User: The surface this antibody Fv covers is a patch of strands and adjoining loops on its target, the DUF4365 domain-containing protein from Ideonella.

Target: MCALTLCNTTAHFVHVLVTKGEQMLARLPPHGTLRLPWGEQLPDDGTDFTVVAVIGGHTTGALVLSDRQAVISVRAGEWPGCYELELG

Starting binder: VH: EVQLVESGGGLVKPGGSLRLSCAASGFTFDDYTMHWVRQTPEKRLEWVATISNSGNGRYFPDSVKGRFTISRDNAKNSLYLQMNSLRAEDTAVYYCARLNTTNGKADEPDDDVWGQGTTVTVSS VL: DIVMTQTPLSLSVTPGQPASISCKSSQRLLEFYGYTFLNWYLQKPGQSPQLLIYYASKRYSGVPDRFSGSGSGTDFTLKISRVEAEDVGVYYCMQLEELPYTFGGGTKVEIK

Modelled complex:
């Protein structure tokens, strides 16, 4: 609502990037969370932007976000060493 | 006015236990990953423990793993270090810290904050 | 574990002269889109450590511009362009790229 919450549910450091311009948005320690207010670094006018997460040299699939989202999480994927960035 | 104040240090025999406390003020405590760092009598600095802002992530170096536990009470703005099975090499000044760049926005990292330290002496 | 090695172990500097402190890591510290997780601290006598430099080269708020950090990979340097009496103390580098977080062994700076 007022902020996007980033959740790292993994045991690894996670770096969250905006893919356009290759800008690091945030760093999360293992099991860390962070609230990023809309309208500061992130647009609050419904403009779409794309994020990925990087864990130990692996990059997740991308998410397209706008100010309608409240939470995104990084989780372990189906296979060892695979990670996913997802809504919720 | 951001402050961290440690307490609970003292003299203890090898094999004993101590609990350190850290009172935080001037910031929203439950937004921050918190750390303990110790300084030996030889003036070496050593990271000792980390707890995530949720309390779910707790991390230790091998030198203290299994002997120390870290906890927090976000309602009381307090951080704790429980030290068991203490050894002479655990003798140090223990700092409570909020460390710049360990959790936060990349272009506006959070302030770095250290307490004054509390002294733990492990001696026969 | 990443070992951080500082040189020299001590410096004795004439006031107003430059000082340079080296910090070497046992493995490369990676740049994450221009961010290297390496900090420099000063511990003045009787005080807790205070942050001087973060991201290897960024001055922390309130730190005088005579302090500068540089380097990448395994080699990092803190420079003081003109040492003043208030700069006396022990300087530490710290890597925050991976757990366990590790510090250099410290460099004591004194005035001649």
């Amino acid at each position: 609502m007022c902020a996007l919450t980033l959740c790292n549910t993994t045991a690894h450091f996670v770096h969250v990037l905006v893919t356009k311009g290759e800008q690091m948005l945030a760093r999360l320690p293992p099991h860390g969370t962070l609230r990023l207010p809309w309208g500061e670094q992130l647009p609050d006018d419904g403009t779409d932007f794309t994020v990925v997460a990087v864990i130990g040299g692996h990059t997740t699939g991308a998410l397209v976000l706008s100010d309608r989202q409240a939470v995104i999480s990084v989780r372990a994927g189906e296979w060892p060493g695979c990670y996913e960035l997802e809504l919720g | 006015e951001v402050q961290l104040v440690e307490s609970g240090g003292g003299l203890v025999k090898p094999g004993g236990s101590l609990r350190l406390s850290c009172a935080a003020s001037g910031f929203t405590f439950d937004d921050y990953t918190m750390h303990w760092v110790r300084q030996t009598p030889e003036k070496r600095l050593e990271w000792v423990a980390t707890i995530s802002n949720s309390g779910n992530g707790r991390y230790f170096p091998d030198s203290v793993k299994g002997r120390f536990t870290i906890s927090r009470d976000n309602a009381k703005n307090s951080l704790y270090l429980q030290m068991n099975s203490l050894r002479a090499e655990d003798t140090a000044v223990y700092y409570c810290a909020r460390l710049n760049t360990t959790n936060g926005k990349a272009d506006e990292p959070d302030d770095d904050v250290w307490g004054q330290g509390t002294t733990v002496t492990v001696s026969s | 574990d990443i070992v951080m090695t500082q040189t020299p172990l001590s410096l004795s500097v004439t006031p107003g002269q430059p000082a340079s402190i080296s910090c070497k890591s046992s493995q490369r510290l990676l740049e994450f889109y221009g961010y290297t997780f390496l900090n420099w601290y000063l511990q003045k006598p009787g005080q807790s450590p205070q942050l001087l430099i973060y991201y290897a080269s960024k001055r922390y708020s309130g730190v005088p511009d005579r302090f500068s950090g540089s380097g990448s990979g395994t080699d990092f340097t803190l420079k003081i362009s003109r040492v003043e009496a208030e700069d006396v103390g022990v300087y530490y580098c710290m890597q925050l790229e991976e757990l366990p977080y590790t510090f250099g062994g410290g460099t004591k700076v004194e005035i001649k």

How do they meet?

Model: All structures and outcomes here are computational predictions, not assay results. Binder residues carry HC or LC, for heavy or light chain, and the rest are the target's. Numbering is sequential along each chain.

CDR-H3 runs along the strand from Met24 to Arg27, making backbone hydrogen bonds. CDR-H2 meets Pro30 and Thr33, while the light chain covers Phe13, His15, Leu17, Met24 and Arg27.

User: Explain what HC S54L does to binding.

Model: It enhances predicted binding, and this design becomes the current lead. In CDR-H2, HC Ser54 only grazes His31, and leucine only grazes Thr33. Its neighbours gain more: HC Ser52 and HC Asn56 settle against His31, and HC Asn53 against Thr33. The benefit may come from how the loop sits.

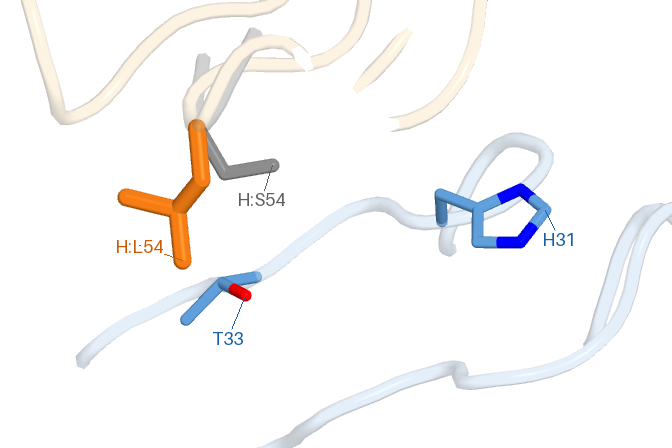
HC S54L, with the old side chain gray, the new one orange, and target His31 and Thr33 blue. Throughout, dashed lines are the polar contacts of just the one model drawn; the text counts only contacts that most of the models share.

User: I wonder whether adding HC A106I makes this a weaker binder.

Model: Not weaker; it is predicted to be stronger, so the swap joins the current lead. In CDR-H3, HC Ala106 touches Met24 and Leu25 and makes a backbone hydrogen bond with Leu25. Isoleucine instead lies against Met24 and Ala26. LC Phe37 gains contact with Met24, while HC Lys105 leaves Leu36. A larger nonpolar side chain plausibly covers this hydrophobic strand better.

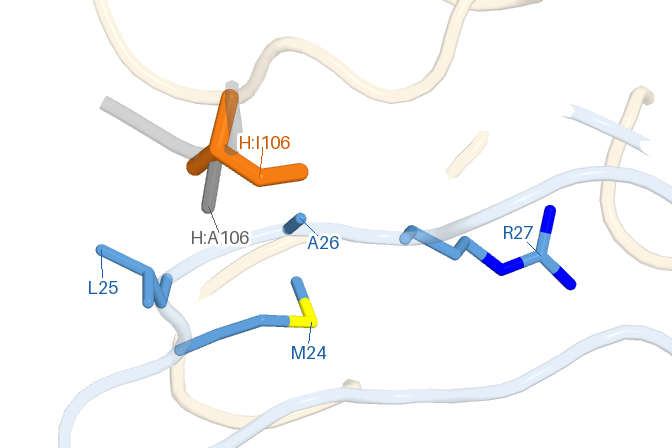
HC A106I beside target Met24, Leu25, Ala26 and Arg27.

User: Tell me whether HC K105L affects binding.

Model: It doesn't appear to in the predictions, so the current lead stays. HC Lys105, in CDR-H3, just brushes Leu34 and Gln41, whereas leucine rests on Met24, Leu36 and Gln41. Contacts also form elsewhere with Ala11, Arg27 and Pro29, but HC Ile106, LC Tyr35 and LC Phe37 all lose Met24. The gains and losses may cancel.

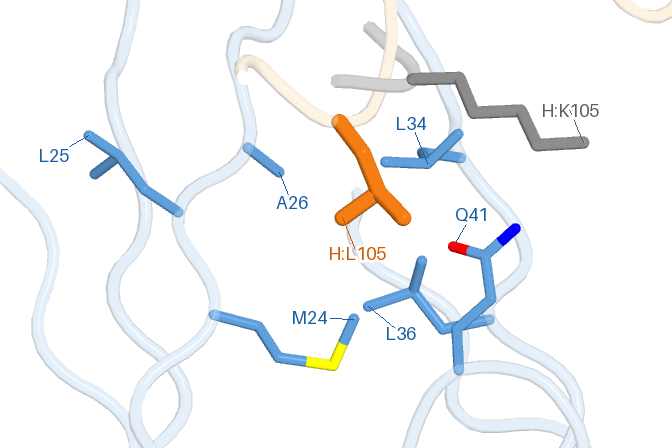
HC K105L among target Met24, Leu34, Leu36 and Gln41.

User: Is HC G104E likely to strengthen binding?

Model: No, it is predicted to weaken it greatly, and the swap is dropped. HC Gly104 ties the CDR-H3 backbone to that of Arg27. Glutamate loses this hydrogen bond and only skims Ala26, Arg27 and Leu34. The site may need glycine's small size or backbone freedom.

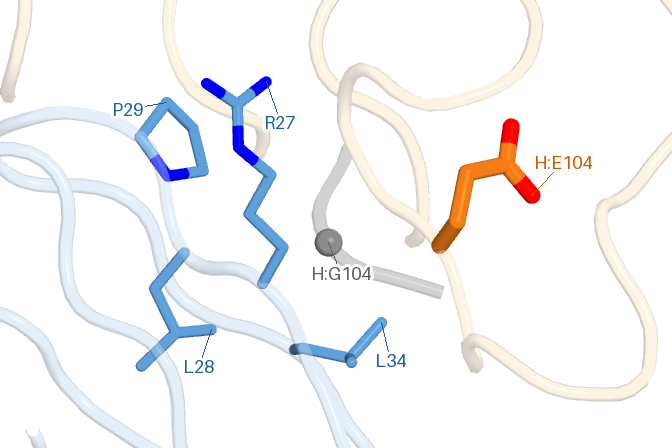
HC G104E near target Arg27, Leu28, Pro29 and Leu34.

User: Does HC E108K reduce binding?

Model: No, predicted binding holds, and the current lead is unchanged. Neither glutamate nor lysine keeps a lasting hold on the target from this CDR-H3 position, which probably explains why reversing the charge matters so little.

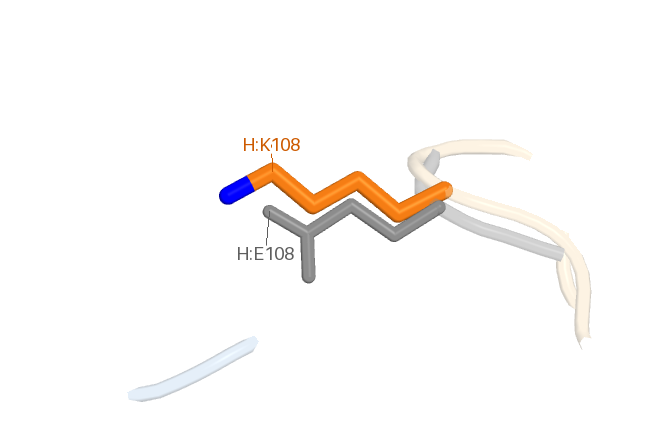
HC E108K, with no target residue close enough to draw.

User: Explain what HC S52I/I106V with LC F32M does.

Model: It severely impairs modelled binding, so none of these swaps is kept. HC Ile52 in CDR-H2 meets Gly32 where serine meets His31. HC Val106 keeps Met24 but loses Ala26. In CDR-L1, LC Met32 retains phenylalanine's contact with His15 and adds Val54.

The binder shifts, gaining polar contacts that include a salt bridge from HC Asp31 to Arg35. However, HC Asn53 loses its hydrogen bond to the Thr33 backbone, and HC Asn56 and HC Tyr59 let go of His31. Disturbing CDR-H2 may be costly, but no single swap can be blamed.

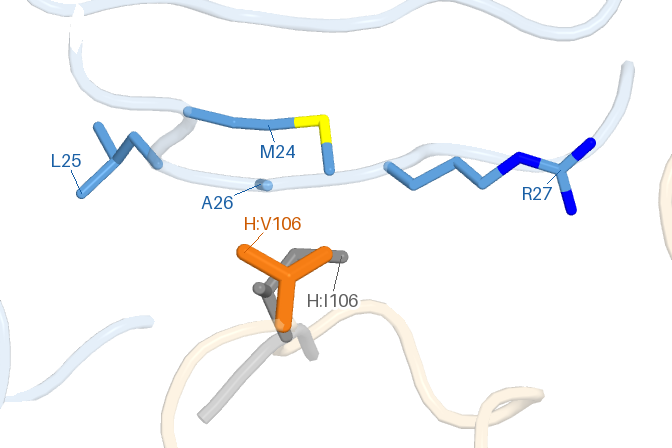
HC I106V beside target Met24, Leu25, Ala26 and Arg27.

User: Might LC F37I make this a weaker binder?

Model: Yes, a weaker binder is predicted, so phenylalanine stays. LC Phe37 in CDR-L1 spans Met24 and Arg27, while isoleucine reaches only Arg27. HC Ile106 and LC Tyr35 also lose Met24, and LC Leu99 loses Phe13, though CDR-H3 gains contacts with Arg27, Leu36 and Gln41. The flat ring probably supports the surrounding packing better than a shorter, branched side chain.

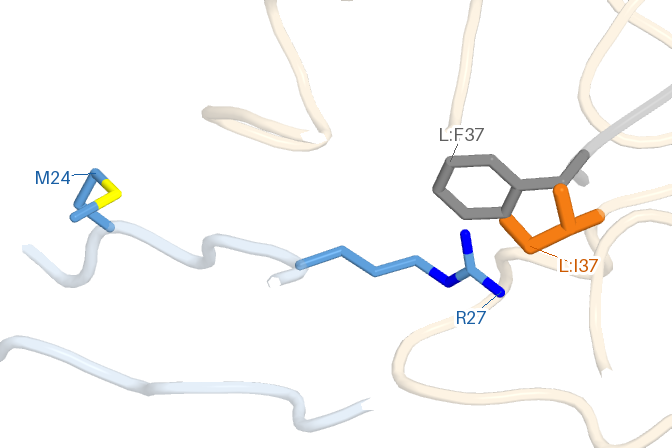
LC F37I with target Met24 and Arg27.

User: Tell me whether HC G104D affects binding.

Model: It seems to: predicted binding weakens, and the current lead keeps glycine. Aspartate preserves the backbone hydrogen bond with Arg27, while HC Lys105 gains Gln41 and HC Ile106 gains Leu25, so the contacts don't explain the decline. Backbone strain or the cost of burying a charge would fit both acidic swaps here.

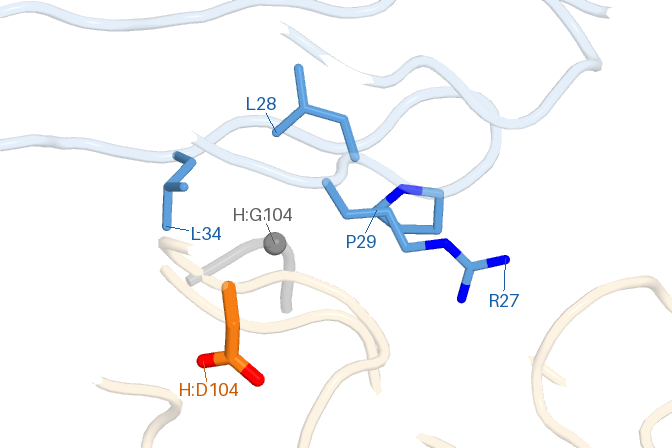
HC G104D near target Arg27, Leu28, Pro29 and Leu34.

User: Is HC S52W/L54T/G104M likely to strengthen binding?

Model: No, computed binding is far weaker, and the design is set aside. HC Trp52 adds Pro29 and Gly32 to serine's His31 contact, while HC Thr54 loses leucine's light touch on Thr33. HC Met104 keeps the backbone bond and presses against Arg27, Leu28, Pro29, Thr33 and Leu34.

The binder moves, and despite further new contacts, CDR-H2 loses the same links to His31 and Thr33 as in the design containing HC S52I. Added bulk may push it out of place, though the swaps' effects cannot be separated. More contact need not mean a better fit.

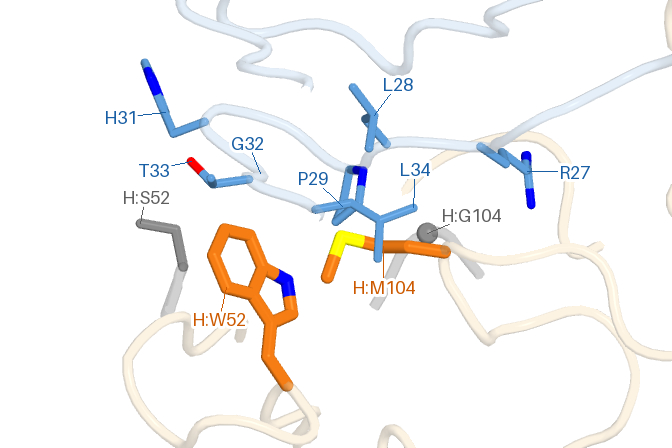
HC S52W/G104M along target Arg27, Pro29, His31, Gly32 and Leu34.

User: Does HC N103Q/K105L with LC Y101L reduce binding?

Model: No, it increases predicted binding, making this design the current lead. In CDR-H3, HC Gln103 rests on Pro29, which the shorter asparagine hardly reaches. HC Leu105 replaces lysine's glancing contacts with hydrophobic packing against Met24 and Leu36. In CDR-L3, LC Leu101 meets Phe13 as tyrosine does.

The binder resettles, bringing HC Thr33 onto Pro29, HC Leu54 onto target Thr33 and HC Tyr59 onto Ala11, while HC Ile106, LC Tyr35 and LC Phe37 give up Met24. Since HC K105L alone is neutral, the gain presumably needs one or both other swaps.

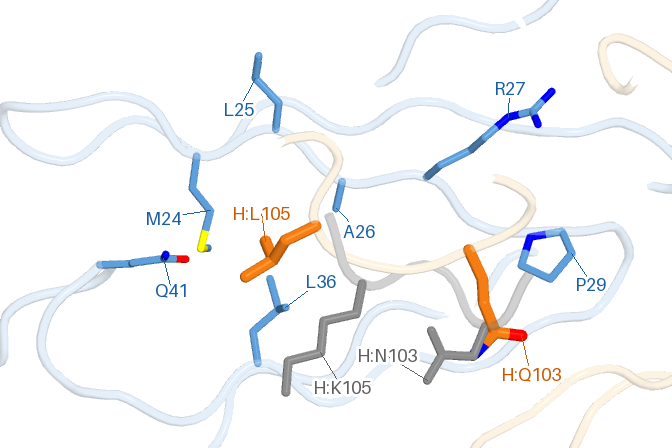
HC N103Q/K105L with target Met24, Pro29, Leu36 and Gln41.

User: Explain what LC L30V does to binding.

Model: It leaves predicted binding about unchanged, and the current lead stands. LC Leu30 in CDR-L1 touches Gly56, whereas the shorter valine has no consistent partner. HC Ile106 picks up His15. The Gly56 contact looks dispensable.

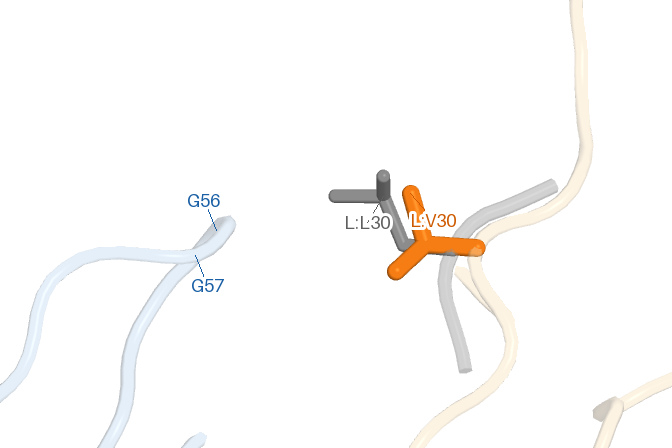
LC L30V near target Gly56 and Gly57.

User: I wonder whether LC E97D makes this a weaker binder.

Model: Not weaker, just about equivalent as modelled, so it isn't carried forward. LC Glu97 in CDR-L3 hydrogen-bonds to Arg27 through its backbone, while aspartate only brushes Phe13 and Arg27. The retained negative charge near arginine may soften that loss.

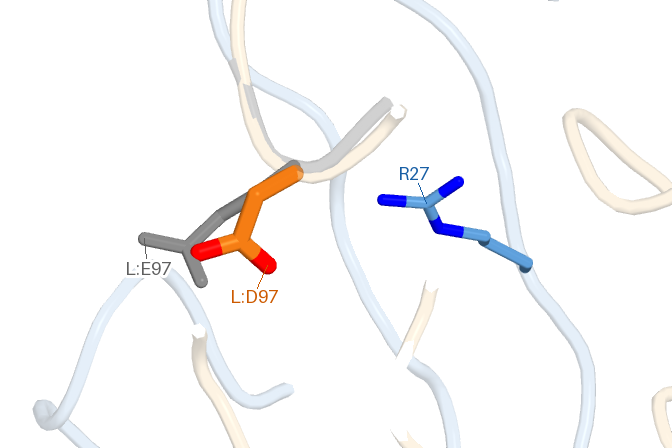
LC E97D beside target Arg27.

User: Tell me whether LC Y33N affects binding.

Model: It isn't predicted to, and the current lead keeps tyrosine. LC Tyr33 in CDR-L1 covers Leu17 and Leu25, while asparagine retains only Leu25. The ring's reach to Leu17 apparently adds little.

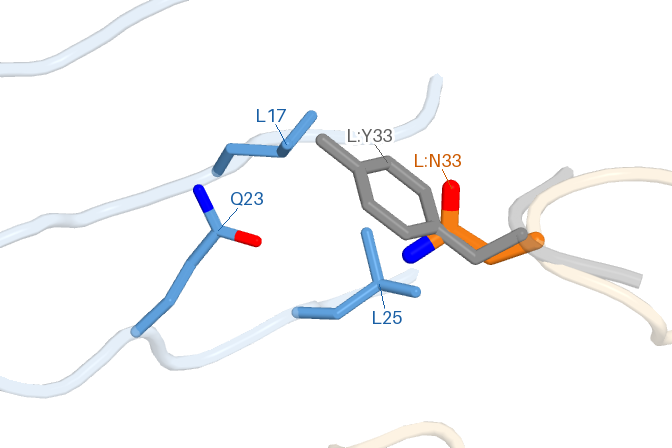
LC Y33N with target Leu17, Gln23 and Leu25.

User: Is HC N56S/L105F with LC L30F likely to strengthen binding?

Model: No, it is expected to be neutral, so the current lead remains. HC Ser56 in CDR-H2 loosens asparagine's contact with His31. HC Phe105 keeps leucine's Met24 and Leu36 contacts and adds Gln41, and LC Phe30 trades Gly56 for His15. The rings seem to be accommodated, although opposing effects could be hidden in the combination.

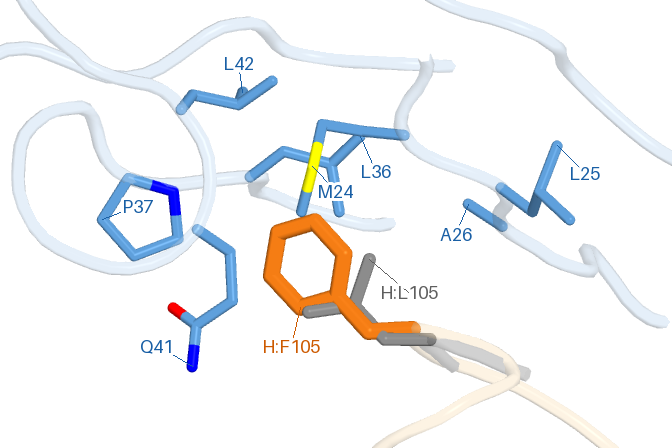
HC L105F among target Met24, Leu36, Pro37 and Gln41.

User: Does LC F32N reduce binding?

Model: No, computed binding holds, with no change of lead. LC Phe32 lies across His15, Leu25 and Val54, while asparagine keeps only His15. HC Ile106 also exchanges Ala26 for His15. Despite its reach, this CDR-L1 ring appears replaceable.

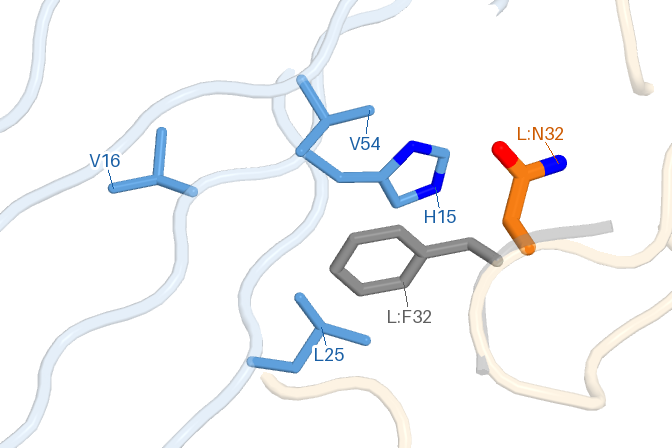
LC F32N near target His15, Leu25 and Val54.

User: Which design ranks best overall?

Model: The one carrying HC S54L/N103Q/K105L/A106I and LC Y101L. It is predicted to bind far better than the start, and its interface is modelled with confidence.

Its sequence: VH: EVQLVESGGGLVKPGGSLRLSCAASGFTFDDYTMHWVRQTPEKRLEWVATISNLGNGRYFPDSVKGRFTISRDNAKNSLYLQMNSLRAEDTAVYYCARLNTTQGLIDEPDDDVWGQGTTVTVSS VL: DIVMTQTPLSLSVTPGQPASISCKSSQRLLEFYGYTFLNWYLQKPGQSPQLLIYYASKRYSGVPDRFSGSGSGTDFTLKISRVEAEDVGVYYCMQLEELPLTFGGGTKVEIK

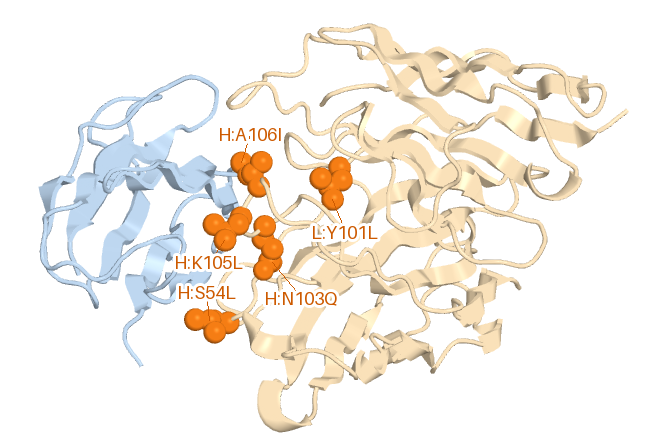
The whole final complex, with the target pale blue, the binder pale orange and the side chains that differ from the start as orange spheres.

User: What does this target want from a binder?

Model: The predictions favor a CDR-H3 that pairs its backbone with Leu25 and Arg27, with glycine at HC 104 and a sizeable hydrophobic side chain, isoleucine, at HC 106. They favor HC Gln103 on Pro29, HC Leu105 on Met24 and Leu36, and LC Leu101 on Phe13 as a set. On either side, they prefer the aromatic LC Phe37 against Arg27 and the nonpolar HC Leu54 in a CDR-H2 that hydrogen-bonds to His31 and Thr33.

HC 108 and LC 30, 32, 33 and 97 each tolerate the single swap tried. The predictions argue against acidic residues at HC 104 and trading the ring at LC 37 for isoleucine. Bulk at HC 52 and methionine at HC 104 also look best avoided, though that evidence comes only from combined swaps.